# Design review: a minibinder against a DUF1877 domain-containing protein

The starting design is a helical minibinder of 77 residues that rests its second and third helices against the target, a DUF1877 domain-containing protein.

Target sequence: MGLSFTVGGTRGTFEDSFANEVAGVLDHAFGAEGDWEGVPPHHFGELAETGWTDLQMRAVEILGADSVSNLLALGQDGRGVYLPANVQAVSLPLSAGAALQCASLPGLRHELAELAERWDLAIDDEALKELLNVHRDPDDGWVADAPEIRAFARIALAANEAVRRDCPLWLVG

Starting design: GAEELERELRAEVRRRLERLEAERPPGVTAIEQFAAQLVEMVEVFKKIRAIARRLGLDARPVLRRVKKEFLEEMAAQ

Here is the predicted structure of the unmutated complex.
């Protein structure tokens, strides 16, 4: 199974009881000014598990771990949510011992833009779709592995849409 | 040969991760530890690429196998 990217509000994305719990936890932690609920979900596709970690490793190599805190905030598993707000990364407790990893969508967008600049890549939707359609190797080093580029393109496309809709980006796997 | 090199690099991954866990400061969060682990892996990958370049070898198969072991070791804690 891969990592799924969903853009949309909480209630359309999850079963009602879980959605109610998540909405409550987010409202308590970040206040009612964020409307996490009202946008119909849009599924952006799946990513192979190894691509996510490849992206994280490459980002650390290029920018440094301190400069990609949002990209790293969902951990090795990549499960959680990027909220349409400038929030500090946090793990919020859920029922039954579960937890919700939360980070900033604007922060993620900034980190992805810095990567794109270092890779001399455009970050508009058309360019990102082209990356997914073309097998591409960066010029030097071990980064010739395509999984990190495909992961970059998928999450950047999803992040662009989440920003346009002013709604969360969910990563589920 | 290539098998001996890969075995040595896998052993280095284990040593770096073991050292990092042994030297973990009190209060370091799981995400902070994850970030530190990635830094160590990046350094090992730099070594693999340098060795492969010097020997005229394709590093990608070794990088893939070493990455798999790194991820398995991190999951085992």
């Amino acid at each position: 199974m891969g990592l799924s990217f969903t853009v949309g509000g909480t209630r359309g994305t999850f079963e009602d009881s879980f959605a109610n719990e998540v909405a409550g936890v987010l409202d308590h932690a970040f206040g009612a000014e964020g409307d996490w609920e009202g946008v119909p979900p849009h599924h952006f596709g799946e990513l192979a598990e190894t691509g996510w970690t490849d992206l994280q490793m490459r980002a650390v190599e290029i920018l440094g771990a301190d400069s990609v805190s949002n990209l790293l905030a969902l951990g090795q598993d990549g499960r959680g949510v990027y909220l349409p707000a400038n929030v500090q990364a946090v793990s919020l407790p859920l029922s039954a011992g579960a937890a919700l990893q939360c980070a900033s969508l604007p922060g993620l967008r900034h980190e992805l833009a810095e990567l794109a600049e270092r890779w001399d890549l455009a970050i508009d939707d058309e360019a990102l779709k082209e990356l997914l359609n073309v097998h591409r190797d960066p010029d030097d080093g071990w980064v010739a592995d395509a999984p990190e580029i495909r992961a970059f393109a998928r999450i950047a496309l999803a992040a662009n849409e989440a920003v346009r809709r002013d709604c969360p980006l969910w990563l589920v796997g | 040969g290539a098998e001996e090199l890969e075995r040595e690099l896998r052993a280095e991954v284990r040593r770096r991760l073991e050292r990092l866990e042994a030297e973990r400061p009190p209060g370091v969060t799981a995400i902070e530890q994850f970030a530190a682990q990635l830094v160590e892996m990046v350094e090992v990958f730099k070594k693999i690429r340098a060795i492969a370049r010097r020997l005229g070898l394709d590093a990608r198969p070794v990088l893939r196998r070493v990455k798999k072991e790194f991820l398995e070791e991190m999951a085992a804690q």

Along binder helix 2, Ile31 meets target Ala73, Phe34 lies against target Gln56, Gly75 and Gln76, and Leu38 touches target Gln56, Val60 and Leu72. The binder's Met41, Val42 and Phe45 gather around target Met57, while its Lys46 and Arg49 reach target Glu61. From helix 3, Lys67 forms a salt bridge with target Asp54, and Leu71 rests on target Thr53.

All structures and binding changes here are computed predictions, not measurements. Each variant is made from the working design, the best so far, and compared with it. Mutations always refer to the binder.

## Lys67Ile

For Lys67Ile, predicted binding to the target is far lower. Lysine pairs with target Asp54 and lies against target Met57; with isoleucine, the binder cannot be placed reliably. A shorter, uncharged side chain cannot make the salt bridge, which probably accounts for the loss.

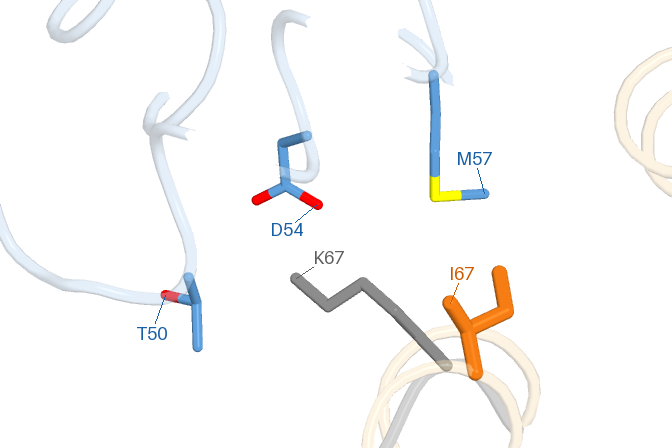
Lys67Ile overlaid on the earlier pose, with the old side chain gray, the new one orange, and target Thr50, Asp54 and Met57 blue. In every panel, a dashed line is a polar contact in that particular model; the description keeps to bonds found in a majority of the models.

## Leu38Ile

Adding Leu38Ile is expected to make binding tighter. This helix 2 position keeps target Val60 and Leu72 and trades target Gln56 for Met57, while binder Ala35 gains contact with target Leu72. The same nonpolar bulk, branched closer to the backbone, seems to fit this hydrophobic patch better. Ile38 enters the working design.

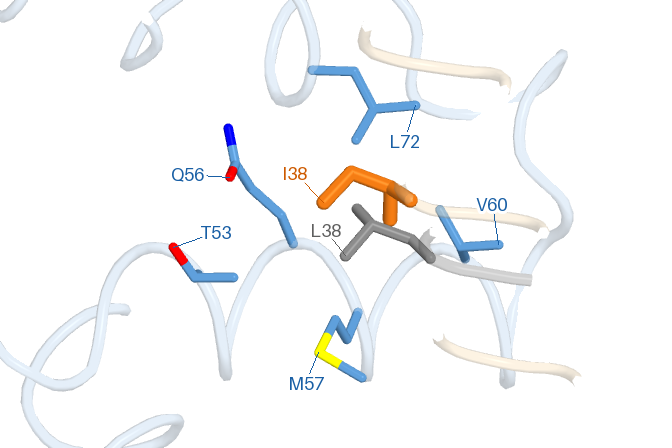
Leu38Ile beside target Gln56, Met57, Val60 and Leu72.

## Phe34Leu/Met41Phe/Val42Tyr/Phe45Leu

I'd call this combination a heavy loser for predicted binding. Binder Phe34 normally touches target Gln56, and the other three residues surround target Met57. The variant has no dependable placement. Reshaping that cluster may spoil its fit, but no single mutation can be blamed.

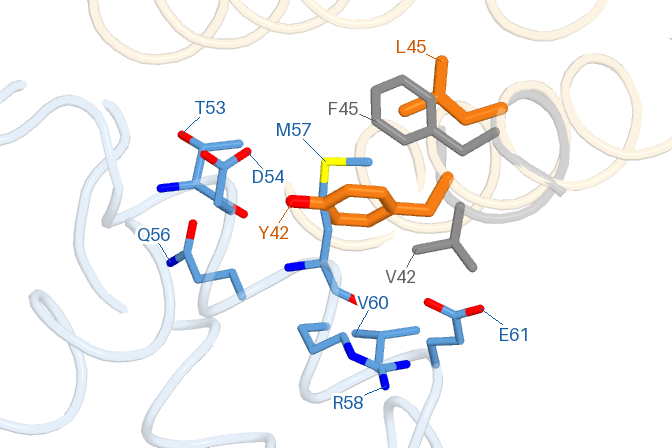
Val42Tyr and Phe45Leu overlaid on the earlier pose, near target Met57, Val60 and Glu61.

## Ile38Val/Lys46Arg/Arg60Met/Lys67Gln

For this set, modelled binding is much lower, and the binder's position becomes uncertain. Valine shortens the side chain facing target Met57, Val60 and Leu72, and glutamine removes the charge paired with target Asp54. Either could hurt, though neither is isolated. Lys46Arg preserves the charge near target Glu61, and binder Arg60 has no consistent contact to lose.

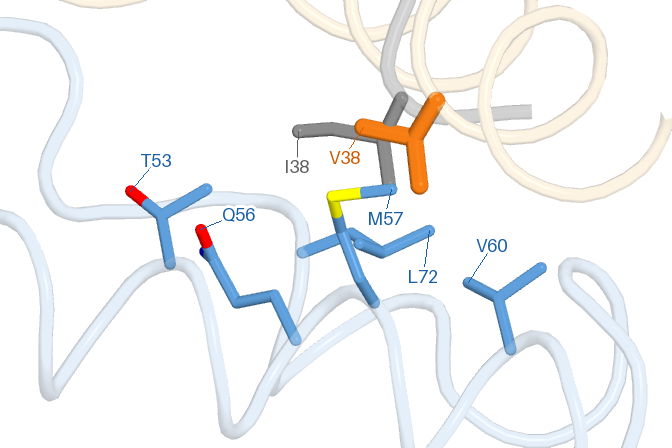
Ile38Val with target Met57, Val60 and Leu72.

## Ile31Phe/Ile38Asn/Phe45Met/Lys67Tyr

Adding these four mutations is predicted to make binding far weaker. The binder sits differently: its residue 31 leaves target Ala73, Ala89, Val90 and Ser91 to graze Ala65 and Ser69. Binder Asn38 meets target Val60 and Ala65, Met45 touches target Met57 and Glu61, and Tyr67 exchanges target Asp54 for Gln56 and Met57. Losing both hydrophobic packing and a salt bridge may drive the shift.

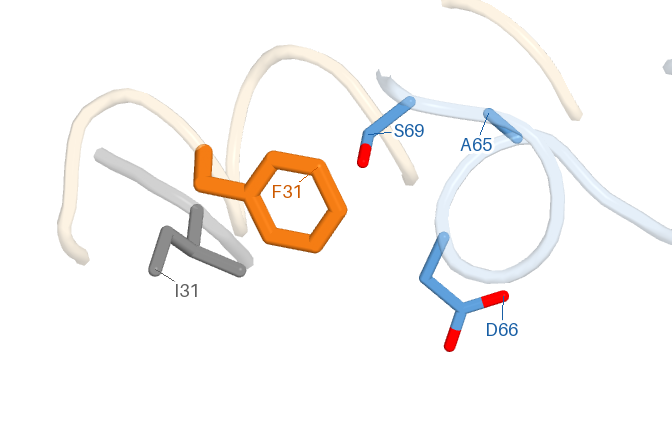
Ile31Phe near target Ala65, Asp66 and Ser69, with the old binder overlaid on the new pose.

## Phe34Asn

I'd call Phe34Asn a loser for predicted binding. The phenylalanine ring rests on target Gln56, whereas asparagine only brushes target Gly75. Binder Ile38 also slips from target Val60 to Gln56. A small polar side chain apparently cannot cover the surface that the ring does.

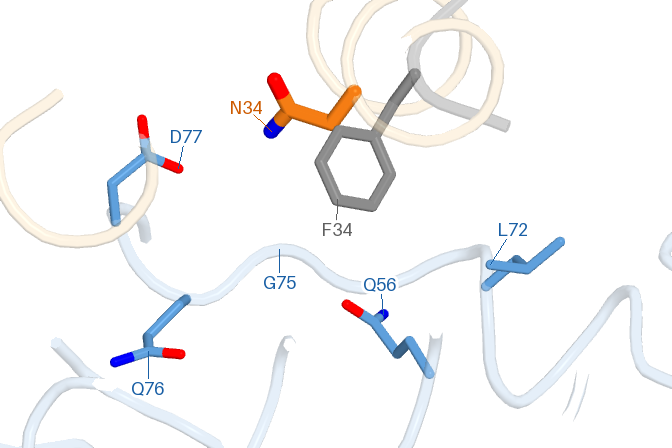
Phe34Asn beside target Gln56, Gly75 and Gln76.

## Ile31Trp

For Ile31Trp, computed binding drops sharply. Tryptophan retains target Ala73 and Ala89 but swaps Val90 and Ser91 for Gln101, and binder Ile38 loses target Val60. The large ring may be too bulky to let helix 2 settle as before.

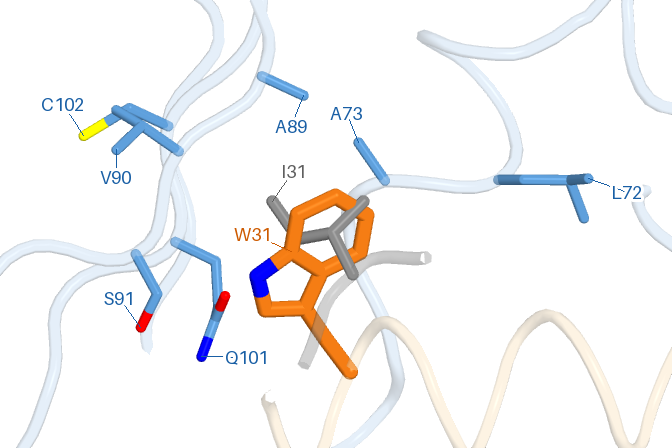
Ile31Trp among target Ala73, Ala89, Val90, Ser91 and Gln101.

## Met41Asn

Introducing Met41Asn is expected to weaken binding greatly. Methionine lies against target Met57, and the asparagine variant yields no trustworthy arrangement. A short amide is probably a poor partner for that nonpolar side chain.

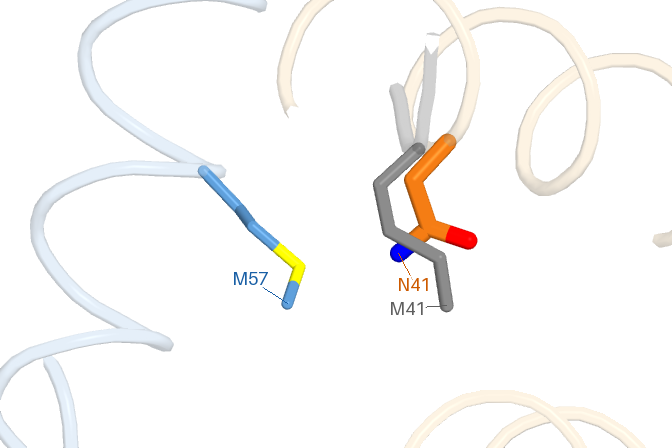
Met41Asn next to target Met57.

## Lys46Gln

I'd count Lys46Gln as a major predicted loss. Lysine rests against target Glu61, which glutamine hardly reaches. Binder Ile31 loses target Ala89 and Val90, and binder Ile38 loses target Leu72, although binder Lys67 gains target Met57. A positive charge near the glutamate may help seat the whole helix.

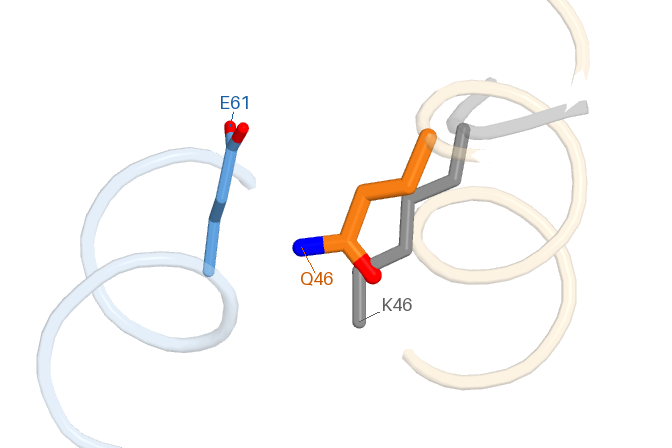
Lys46Gln next to target Glu61.

## Met41Phe

For Met41Phe, predicted binding is far lower. The ring still touches target Met57, but binder Ile31, Ile38 and Lys67 lose packing against target Ala89, Val60 and Asp54, respectively. Together with Met41Asn, this suggests that the position needs flexibility as well as nonpolar character.

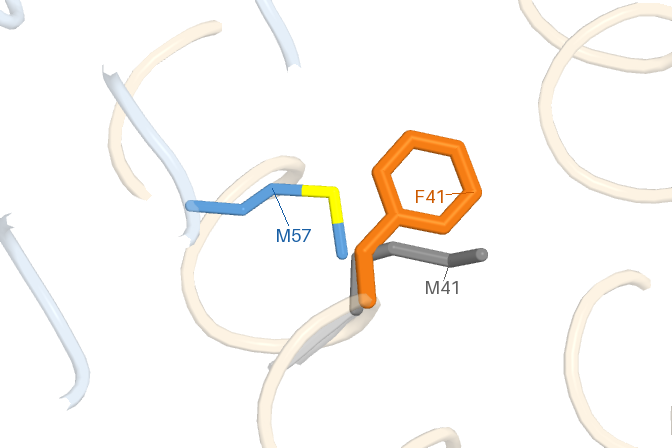
Met41Phe beside target Met57.

## Phe45Tyr

Adding Phe45Tyr should leave predicted binding about the same. Either ring lies on target Met57, so the hydroxyl appears tolerated. Binder Met74 gains target Gln76, but binder Arg49 approaches the like-charged target Arg58, and binder Ile31 and Ala35 lose some packing. The working design keeps Phe45.

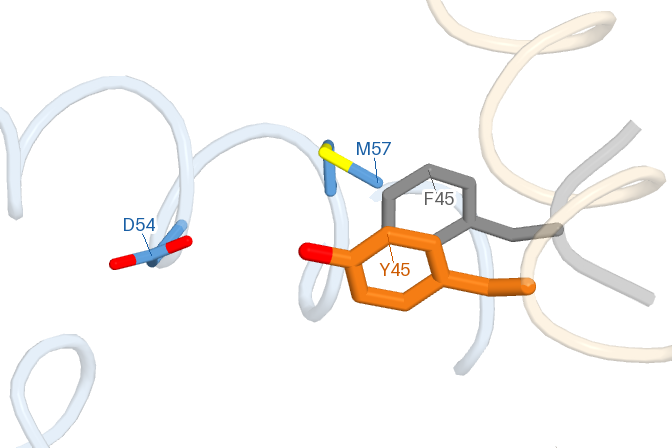
Phe45Tyr with target Asp54 and Met57.

## Ile31Glu/Ile38Trp/Val42Phe/Lys67Val

I'd call this group a loser by a wide margin in the modelling, which finds no reliable complex. It puts a charge where binder Ile31 meets target Ala73 and Val90, adds large rings facing target Met57 and Val60, and removes the salt bridge to target Asp54. Any of these could contribute.

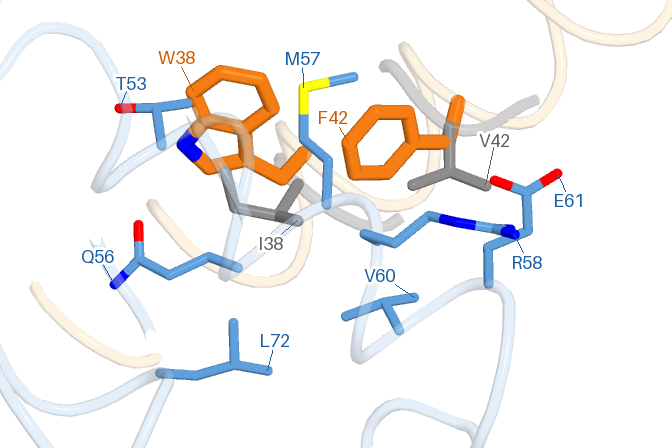
Ile38Trp and Val42Phe overlaid on the earlier pose, near target Met57, Val60, Glu61 and Leu72.

## Leu9Val/Phe34Tyr/Glu69Lys/Leu71Ala

For this combination, predicted binding is higher. Binder Tyr34 keeps the ring contact with target Gln56, extends over target Gly75 and Gln76, and hydrogen bonds to both glutamines. Binder Ala71 only skims target Thr53 and Gln76, whereas leucine rests on the threonine. Binder Lys67 picks up target Thr50 and Thr53, and binder Ile38 trades target Val60 for Gln56.

Binder positions 9, in helix 1, and 69, in helix 3, make no lasting target contact before or after. The new hydrogen bonds are a plausible source of the gain, but no variant isolates them. All four mutations join the working design.

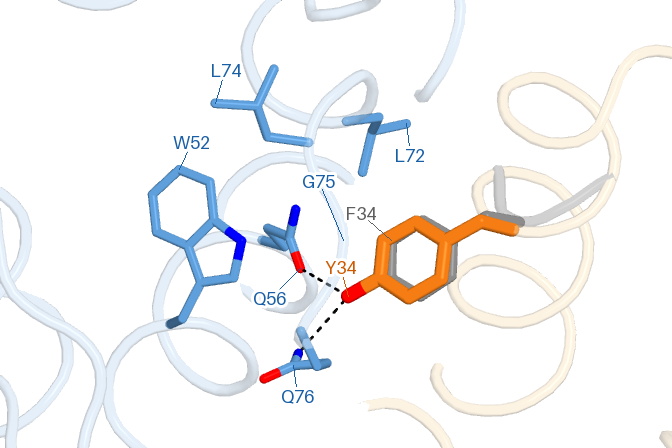
Phe34Tyr beside target Gln56, Gly75 and Gln76.

## Ile38Glu

Adding Ile38Glu is expected to make binding much weaker. Isoleucine sits against target Gln56, Met57 and Leu72; with glutamate, no convincing placement emerges. Burying a negative charge on this largely nonpolar patch is probably costly.

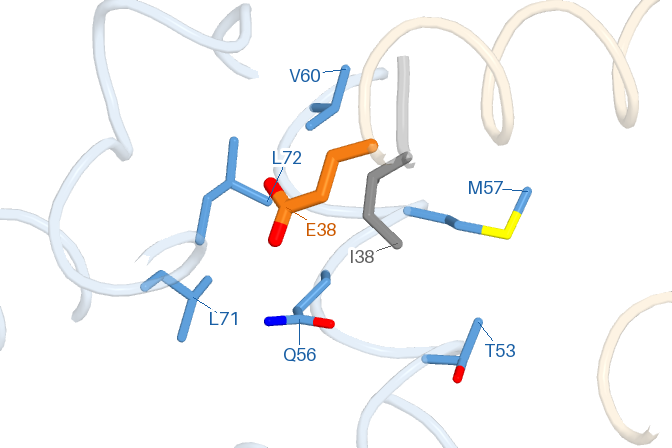
Ile38Glu overlaid on the earlier pose, near target Gln56, Met57, Val60 and Leu72.

## Tyr34Asp/Val42Leu/Phe45Tyr/Lys46Tyr

I'd rate this set a severe predicted loss, with the binder's placement left unresolved. Aspartate lacks the ring that spans target Gln56 and Gln76, leucine adds bulk by target Met57 and Val60, and Lys46Tyr removes a charge near target Glu61. Phe45Tyr alone is neutral in an earlier background, so suspicion falls on the other three.

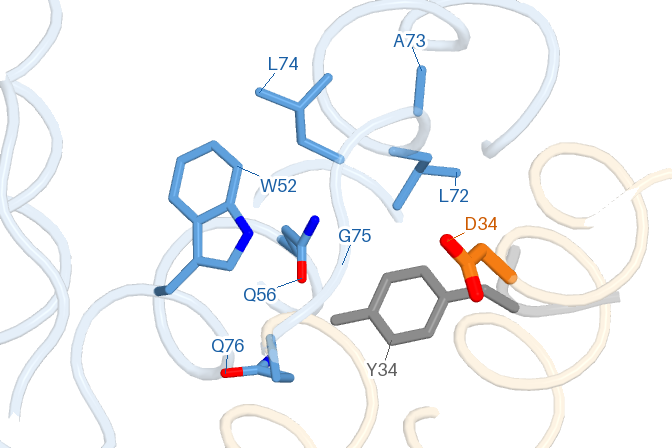
Tyr34Asp overlaid on the earlier pose, near target Gln56, Gly75 and Gln76.

## Ala71Val

For Ala71Val, modelled binding holds roughly steady. Valine reaches target Thr50, where alanine only grazes target Thr53 and Gln76, and binder Met74 gains target Asp77. However, binder Tyr34 loses its hydrogen bond and packing with target Gln76, and binder Lys67 loses target Thr53. These changes seem to cancel, and Ala71 stays.

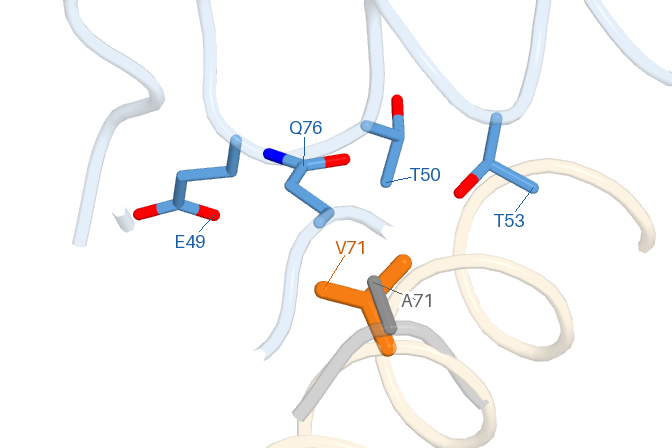
Ala71Val with target Glu49, Thr50, Thr53 and Gln76.

## The final design and what the target favors

The best design overall carries Leu9Val/Phe34Tyr/Leu38Ile/Glu69Lys/Leu71Ala. It is predicted to bind far better than the start, with a confidently modelled interface.

Final design: GAEELEREVRAEVRRRLERLEAERPPGVTAIEQYAAQIVEMVEVFKKIRAIARRLGLDARPVLRRVKKKFAEEMAAQ

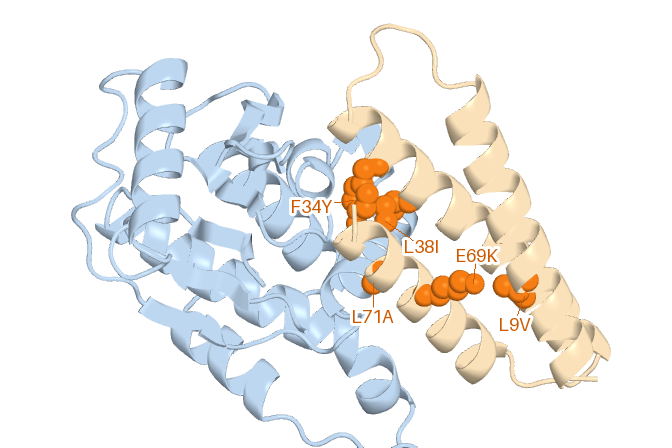
The final complex, with the target pale blue, the binder pale orange and side chains that differ from the start as orange spheres.

The predictions favor a closely fitted nonpolar face on binder helix 2. That means isoleucine at 31 against target Ala73 and Val90, isoleucine at 38 between target Met57 and Leu72, and a flexible methionine at 41. Valine at 42 and either phenylalanine or tyrosine at 45 complete the cluster around target Met57, although position 42 is never varied alone. At 34 they favor an aromatic ring, with tyrosine able to hydrogen bond to target Gln56 and Gln76.

Around this core, they favor positive side chains facing the target's acids: binder Lys67 at Asp54, and binder Lys46 and Arg49 near Glu61. The final model also pairs binder Lys68 with target Glu49, though neither that bridge nor Arg49's is tested by mutation. Binder position 71 accepts alanine or valine.

The predictions argue against bulky rings at binder positions 31 and 41, short polar side chains at 34 and 41, a negative charge at 38, and neutral replacements for the lysines at 46 and 67.